The target is a polymer-forming cytoskeletal protein from Bacillaceae.

Target sequence: MFAKQKEDKKLNEITTIIGEETTIEGKLNVEASIRIDGKVLGEVYCLGDVTVGKNGYIEKKLEARNLFIAGKVKGTVKVENKVHIYETGNFDGSCEMKTIVIDEKGQFTGSSMMHNDSNENYDNVVGMEEKSEEA

Starting minibinder: SSIIRMLILMSYKEIVEFFQGQSLRELRRILRLLEEEYRREPSGEIAMEIVLARRFIRIKEEEERSNQ

The predicted pose of the binder on its target:
Amino acid sequence: MFAKQKEDKKLNEITTIIGEETTIEGKLNVEASIRIDGKVLGEVYCLGDVTVGKNGYIEKKLEARNLFIAGKVKGTVKVENKVHIYETGNFDGSCEMKTIVIDEKGQFTGSSMMHNDSNENYDNVVGMEEKSEEA
Amino acid sequence: SSIIRMLILMSYKEIVEFFQGQSLRELRRILRLLEEEYRREPSGEIAMEIVLARRFIRIKEEEERSNQ
């Protein structure tokens, strides 16, 4: 039962839950996934997914594989893959990701930088603005 | 899918209370939907919800056995 499936399931497994009545000041290193319903004032470095519950709050810095925001995140965020801001979610700051999805009523304030996948097929869109191709 | 989006908008405590309030029949139905979603798009949140659903299924099965 612990082969290839185990690798994916380990990263997708939530092994830590920070409850609503908990405040952490400092640095969290999480080798799987984490759900945060309380407050984290500091840095979160997560190899898996981070879910910020609707009453959760993260301030300062966050790195994750995927980030799901139903609560509030403020600061600098670097996400390997997808950021999803749900209808109760609020993000304020700077954010780097491959894909961002913002549901209706979800709030994004600040800046984002979307990094492309390795294919780079859409560098052609930018290239189309280069020049007149007068032959 | 509707149930899955409802769950993501809940806190962990609210999710626990929601599952605690469901019948064994409803929990089994929800578990099946969660397992389908996990196969389609795995995530930590869905995995957590599957674990919770299975836990409450065991609890309710044990309660039924104890009340026999």

All structures are predictions, and the effect of each mutation on binding is computed from them rather than measured.

## Trial 1: R5I/L9Y

R5I/L9Y, in the binder's first helix, ranks worse than the starting design. Isoleucine cannot keep the salt bridge from R5 to target D103, while tyrosine lies against target E87 and T88 just as leucine does. Farther away, binder G44 loses its backbone hydrogen bond to target N12. The pair seems to give up polar contacts for little return.

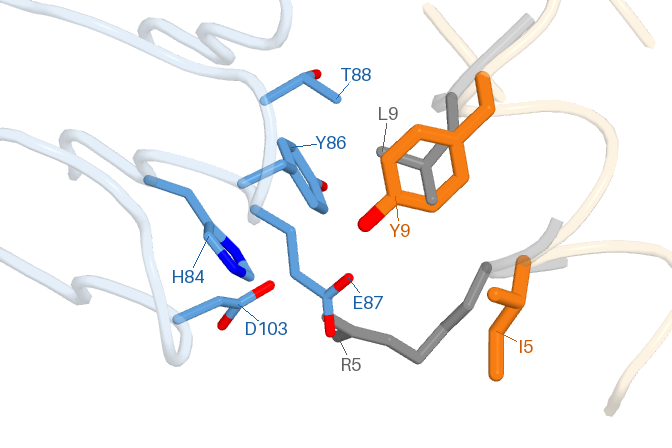
L9Y and R5I near target Y86, E87, T88 and D103, with old side chains gray, new ones orange and target residues blue. Dashes in these pictures mark polar contacts in a single prediction; some don't hold up in repeat predictions, and the text doesn't count them.

## Trial 2: I8A/Y12F/E45Q

I8A/Y12F/E45Q also scores below the starting design. Alanine still touches target Y86, and phenylalanine keeps the packing against target I17 and the backbone hydrogen bond to D37 while adding contact with R35. The sharpest change is in helix 4, where neutral glutamine loses the salt bridge to target R35 and only grazes the nearby surface. That is a plausible cause, although the bond from binder G44 to target N12 disappears too.

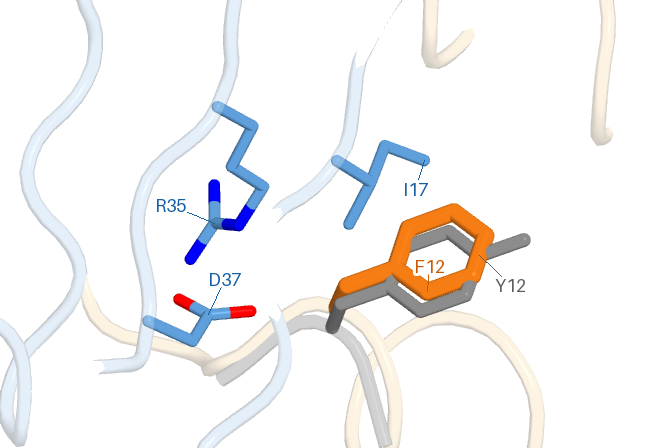
Y12F beside target I17, R35 and D37.

## Trial 3: S11T/S43D

The loop mutations S11T/S43D are predicted to be helpful, and this variant becomes the working design. Threonine preserves serine's hydrogen bond to target E20 and, with an extra methyl group, also reaches K54. Aspartate rests against target F68, whereas S43 only brushes target N12 and D49.

Elsewhere, binder R5 pairs with target E87, binder E45 settles against target T51, and binder A47 meets target N12, which loses its bond to binder G44. The gain may reflect a better overall fit, and neither mutation can be credited alone.

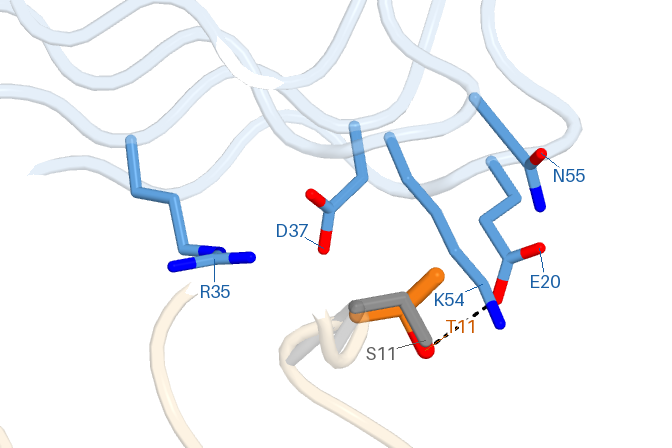
S11T with target E20, K54 and N55 around it.

## Trial 4: D43T/E45T

With D43T/E45T, predicted affinity is lower than for the working design. Binder residue 43 stays against target F68. Threonine at 45 still hydrogen-bonds to target T51, but it is short and uncharged, and both the packing on T51 and the salt bridge to target R35 are gone. Suspicion therefore falls on E45T.

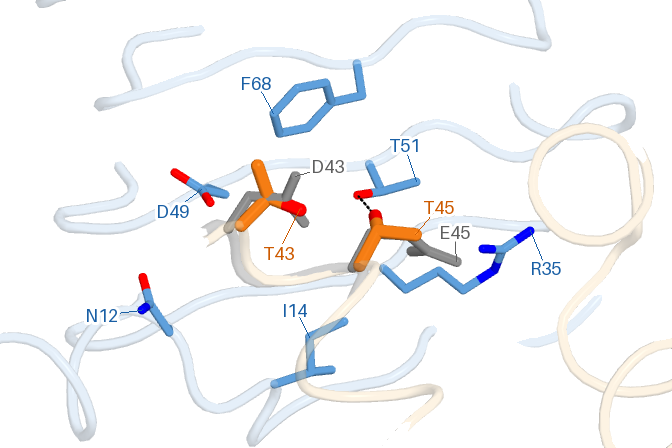
E45T and D43T near target R35, T51 and F68.

## Trial 5: E45T

E45T alone ranks far worse than the working design. Again the hydrogen bond to target T51 survives while the packing there and the salt bridge to R35 vanish, suggesting that glutamate's charge and reach are what count. The penalty is milder with D43T present, so threonine at binder position 43 appears to compensate in part, though its contacts do not show how.

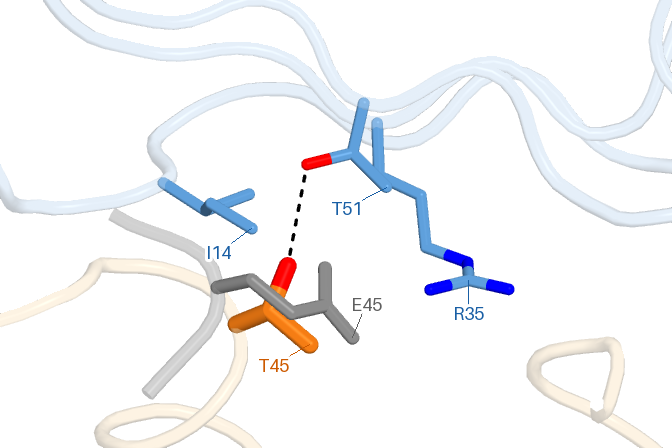
E45T among target I14, R35 and T51.

## Trial 6: I8F/T11H

I8F/T11H is expected to hurt badly. In the working design, I8 lies against target Y86 and T11 fits beside target E20 and K54. The variant cannot be placed reliably on the target, so its contacts are unknown. A histidine ring may be too bulky for the threonine's site, but the effect of phenylalanine cannot be separated out.

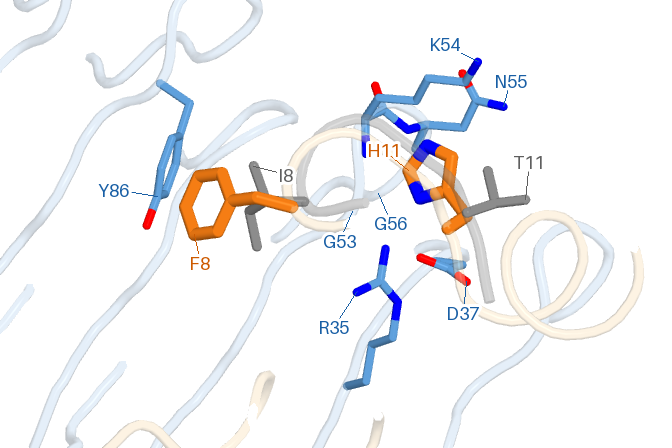
T11H and I8F, with the variant laid onto the earlier design's pose, near target D37, K54, N55 and Y86.

## Trial 7: T11R

The single mutation T11R scores far below the working design. Arginine might look like a good partner for the nearby target acids E20 and D37, yet no dependable binding pose emerges. Threonine sits against target K54 as well as E20, so a long, positive side chain could meet both crowding and repulsion.

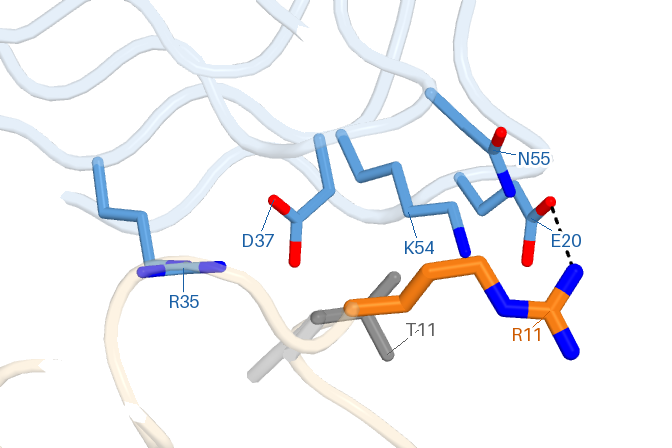
T11R with target E20, R35, D37, K54 and N55.

## Trial 8: I8M/D43T/V51Q

Predicted affinity is higher with I8M/D43T/V51Q, and all three mutations are carried forward. Methionine, longer and more flexible than isoleucine, keeps target Y86 and extends to F68. Binder T43 touches that same F68, as aspartate did, and binder residue 51 has no lasting contact before or after.

The gain comes even though binder A47 leaves target N12 and binder M48 leaves target R35. Better coverage of the aromatic pair is an attractive explanation, but trials 4 and 5 suggest that D43T may contribute as well.

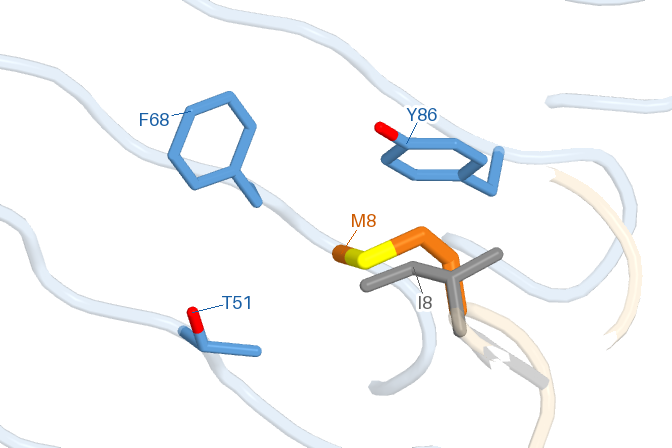
I8M facing target T51, F68 and Y86.

## Trial 9: M8W

M8W ranks better still and joins the working design. The target partners remain F68 and Y86, so the difference probably lies in how well they are covered: a broad, rigid indole offers these rings more surface than a thin methionine chain. As the only mutation, tryptophan can take the credit here.

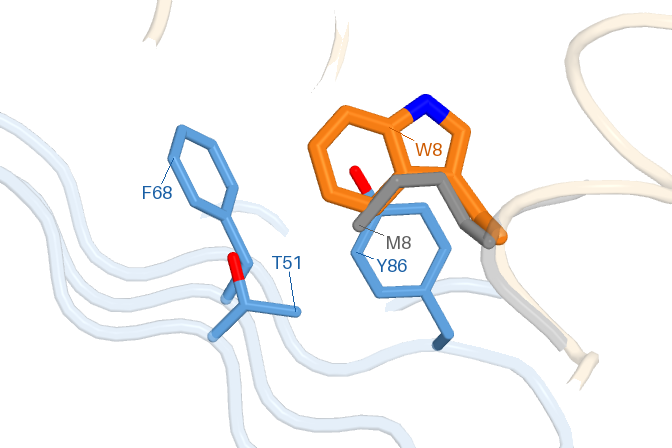
M8W beside target T51, F68 and Y86.

## Trial 10: T11A/Y12D

T11A/Y12D is predicted to be very harmful. In the working design, T11 now nestles against target E20 and N55, while Y12, in helix 2, covers target I17 and makes a backbone hydrogen bond to D37. The variant has no trustworthy pose. Alanine offers less packing surface, and aspartate would replace an aromatic ring with a charge near hydrophobic I17 and acidic D37, so either could be responsible.

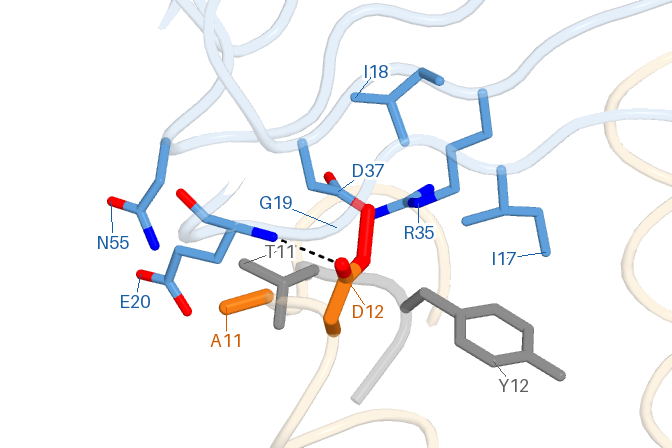
T11A and Y12D near target I17, E20, D37 and N55.

## Trial 11: L9D/I15K/P42A

L9D/I15K/P42A scores far below the working design. The modelled complex is too uncertain to read, leaving only the old contacts as a guide. Binder L9 leans on target E87 and T88, where aspartate would face a like charge. Binder I15 skims target R35, where lysine would do the same. Binder P42 hardly touches the target but may stiffen its loop. Any of these changes could contribute.

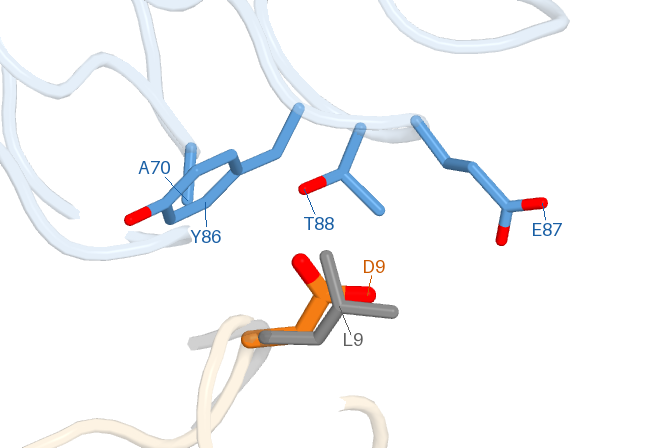
L9D next to target A70, Y86, E87 and T88.

## Trial 12: W8A/G44Y

For W8A/G44Y, predicted affinity is much lower. Tyrosine keeps glycine's backbone hydrogen bond to target D49, adds another to N12, and spreads over target N12, E13, I14, S33 and D49. Binder L9, Y12 and P42 pick up contacts too. Alanine at 8, however, retains only target Y86 and loses F68. Either the new contacts cannot make up for the missing tryptophan, or fitting a tyrosine in place of glycine has its own cost.

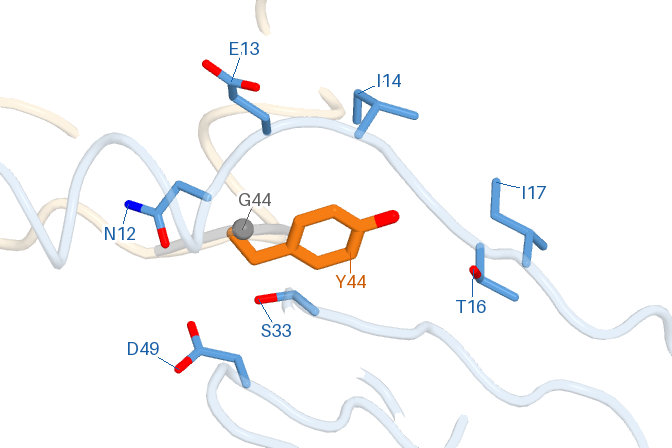
G44Y among target N12, E13, I14, S33 and D49.

## Trial 13: W8I/G21Q/E45N

W8I/G21Q/E45N ranks far worse than the working design. Isoleucine reaches target Y86 but not F68. Asparagine exchanges the salt bridge to target R35 for a hydrogen bond and lets go of T51. Binder residue 21 makes no persistent contact either way, and renewed packing of binder M48 against target R35 does not rescue the variant. Given trials 5 and 9, the losses at both 8 and 45 probably matter.

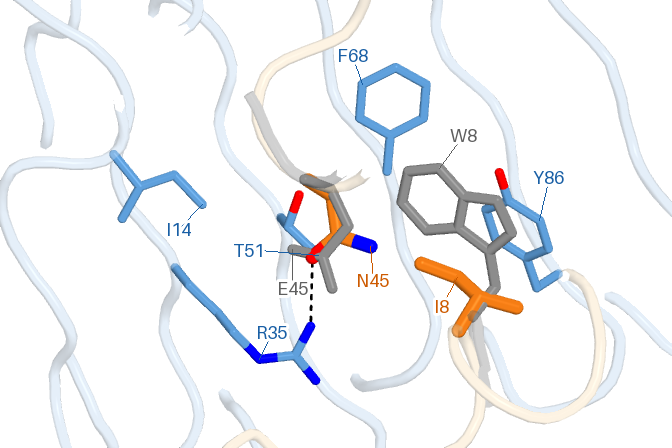
W8I and E45N with target R35, T51, F68 and Y86.

## Trial 14: M48Y

M48Y, in helix 4, is expected to hurt considerably. Tyrosine keeps methionine's contact with target I14 and adds I17, and binder K13 gains a salt bridge to target E21. Meanwhile binder W8 comes away from target F68. The stiffer, bulkier ring may shift how the binder sits, gaining local contact at the expense of more valuable packing in helix 1.

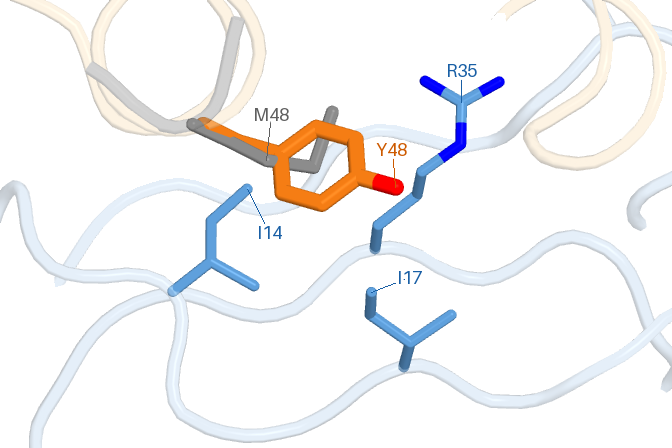
M48Y beside target I14, I17 and R35.

## Trial 15: Y12F/I15V/G44N

Y12F/I15V/G44N is predicted to be strongly harmful. No convincing pose is found, so contacts cannot explain the result. The first two mutations only trim a hydroxyl and a methyl group, whereas asparagine adds a side chain where the binder's backbone is close enough to hydrogen-bond to target D49. That makes G44N a reasonable suspect, although Y12F also appears in the lower-ranking variant of trial 2.

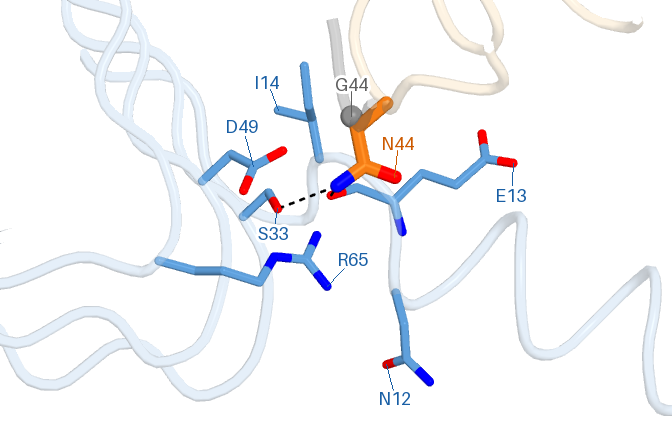
G44N near target N12, I14, S33 and D49.

## Trial 16: T11E/Y38H

T11E/Y38H scores far below the working design. Glutamate gains hydrogen bonds to target N55 and packs more widely than threonine, but it brings a negative charge close to target E20 and D37. In helix 3, histidine loses the hydrogen bond from Y38 to target N12, and binder W8 also slips off target F68. Repulsion and these losses plausibly outweigh the new bonds.

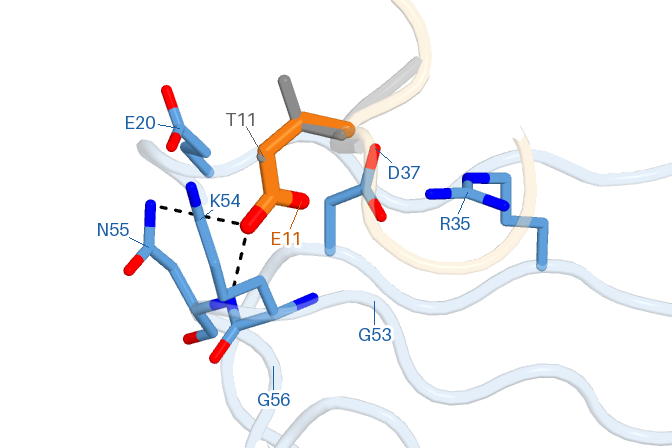
T11E among target E20, D37, K54 and N55.

## The final design

The best design is the one from trial 9. It differs from the start by I8W/S11T/S43T/V51Q, ranks far better, and has a confidently predicted interface.

Final sequence: SSIIRMLWLMTYKEIVEFFQGQSLRELRRILRLLEEEYRREPTGEIAMEIQLARRFIRIKEEEERSNQ

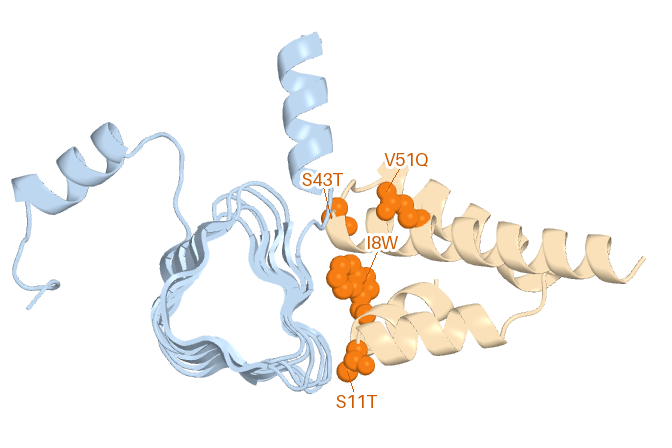
The whole final complex, with the target pale blue, the binder pale orange and side chains that differ from the start as orange spheres.

## What the target wants

The predictions most clearly favor tryptophan at binder position 8, spanning target F68 and Y86, and glutamate at 45, pairing with target R35 and hydrogen-bonding to T51. They also favor a small, neutral threonine at binder position 11, beside target E20 and N55, and flexible methionine over tyrosine at 48, against target I14.

The supporting contacts are less well tested. Binder L9 packs against target E87 and T88, binder Y12 against target I17, and binder T43 against target F68. Backbone hydrogen bonds join binder M10, Y12 and G44 to target R35, D37 and D49, respectively. Binder E14 and E41 form salt bridges with target K54 and K82, and binder Y38 hydrogen-bonds to target N12.

On the binder, the predictions argue against shortening or neutralizing E45, shrinking W8, and putting bulk or charge at 11. Charges at 9, 12 and 15 and larger residues at 44 also look unfavorable, though they appear only in combination with other mutations. Extra contacts are not enough in themselves: every variant that gains some while separating binder residue 8 from target F68 has much lower predicted affinity.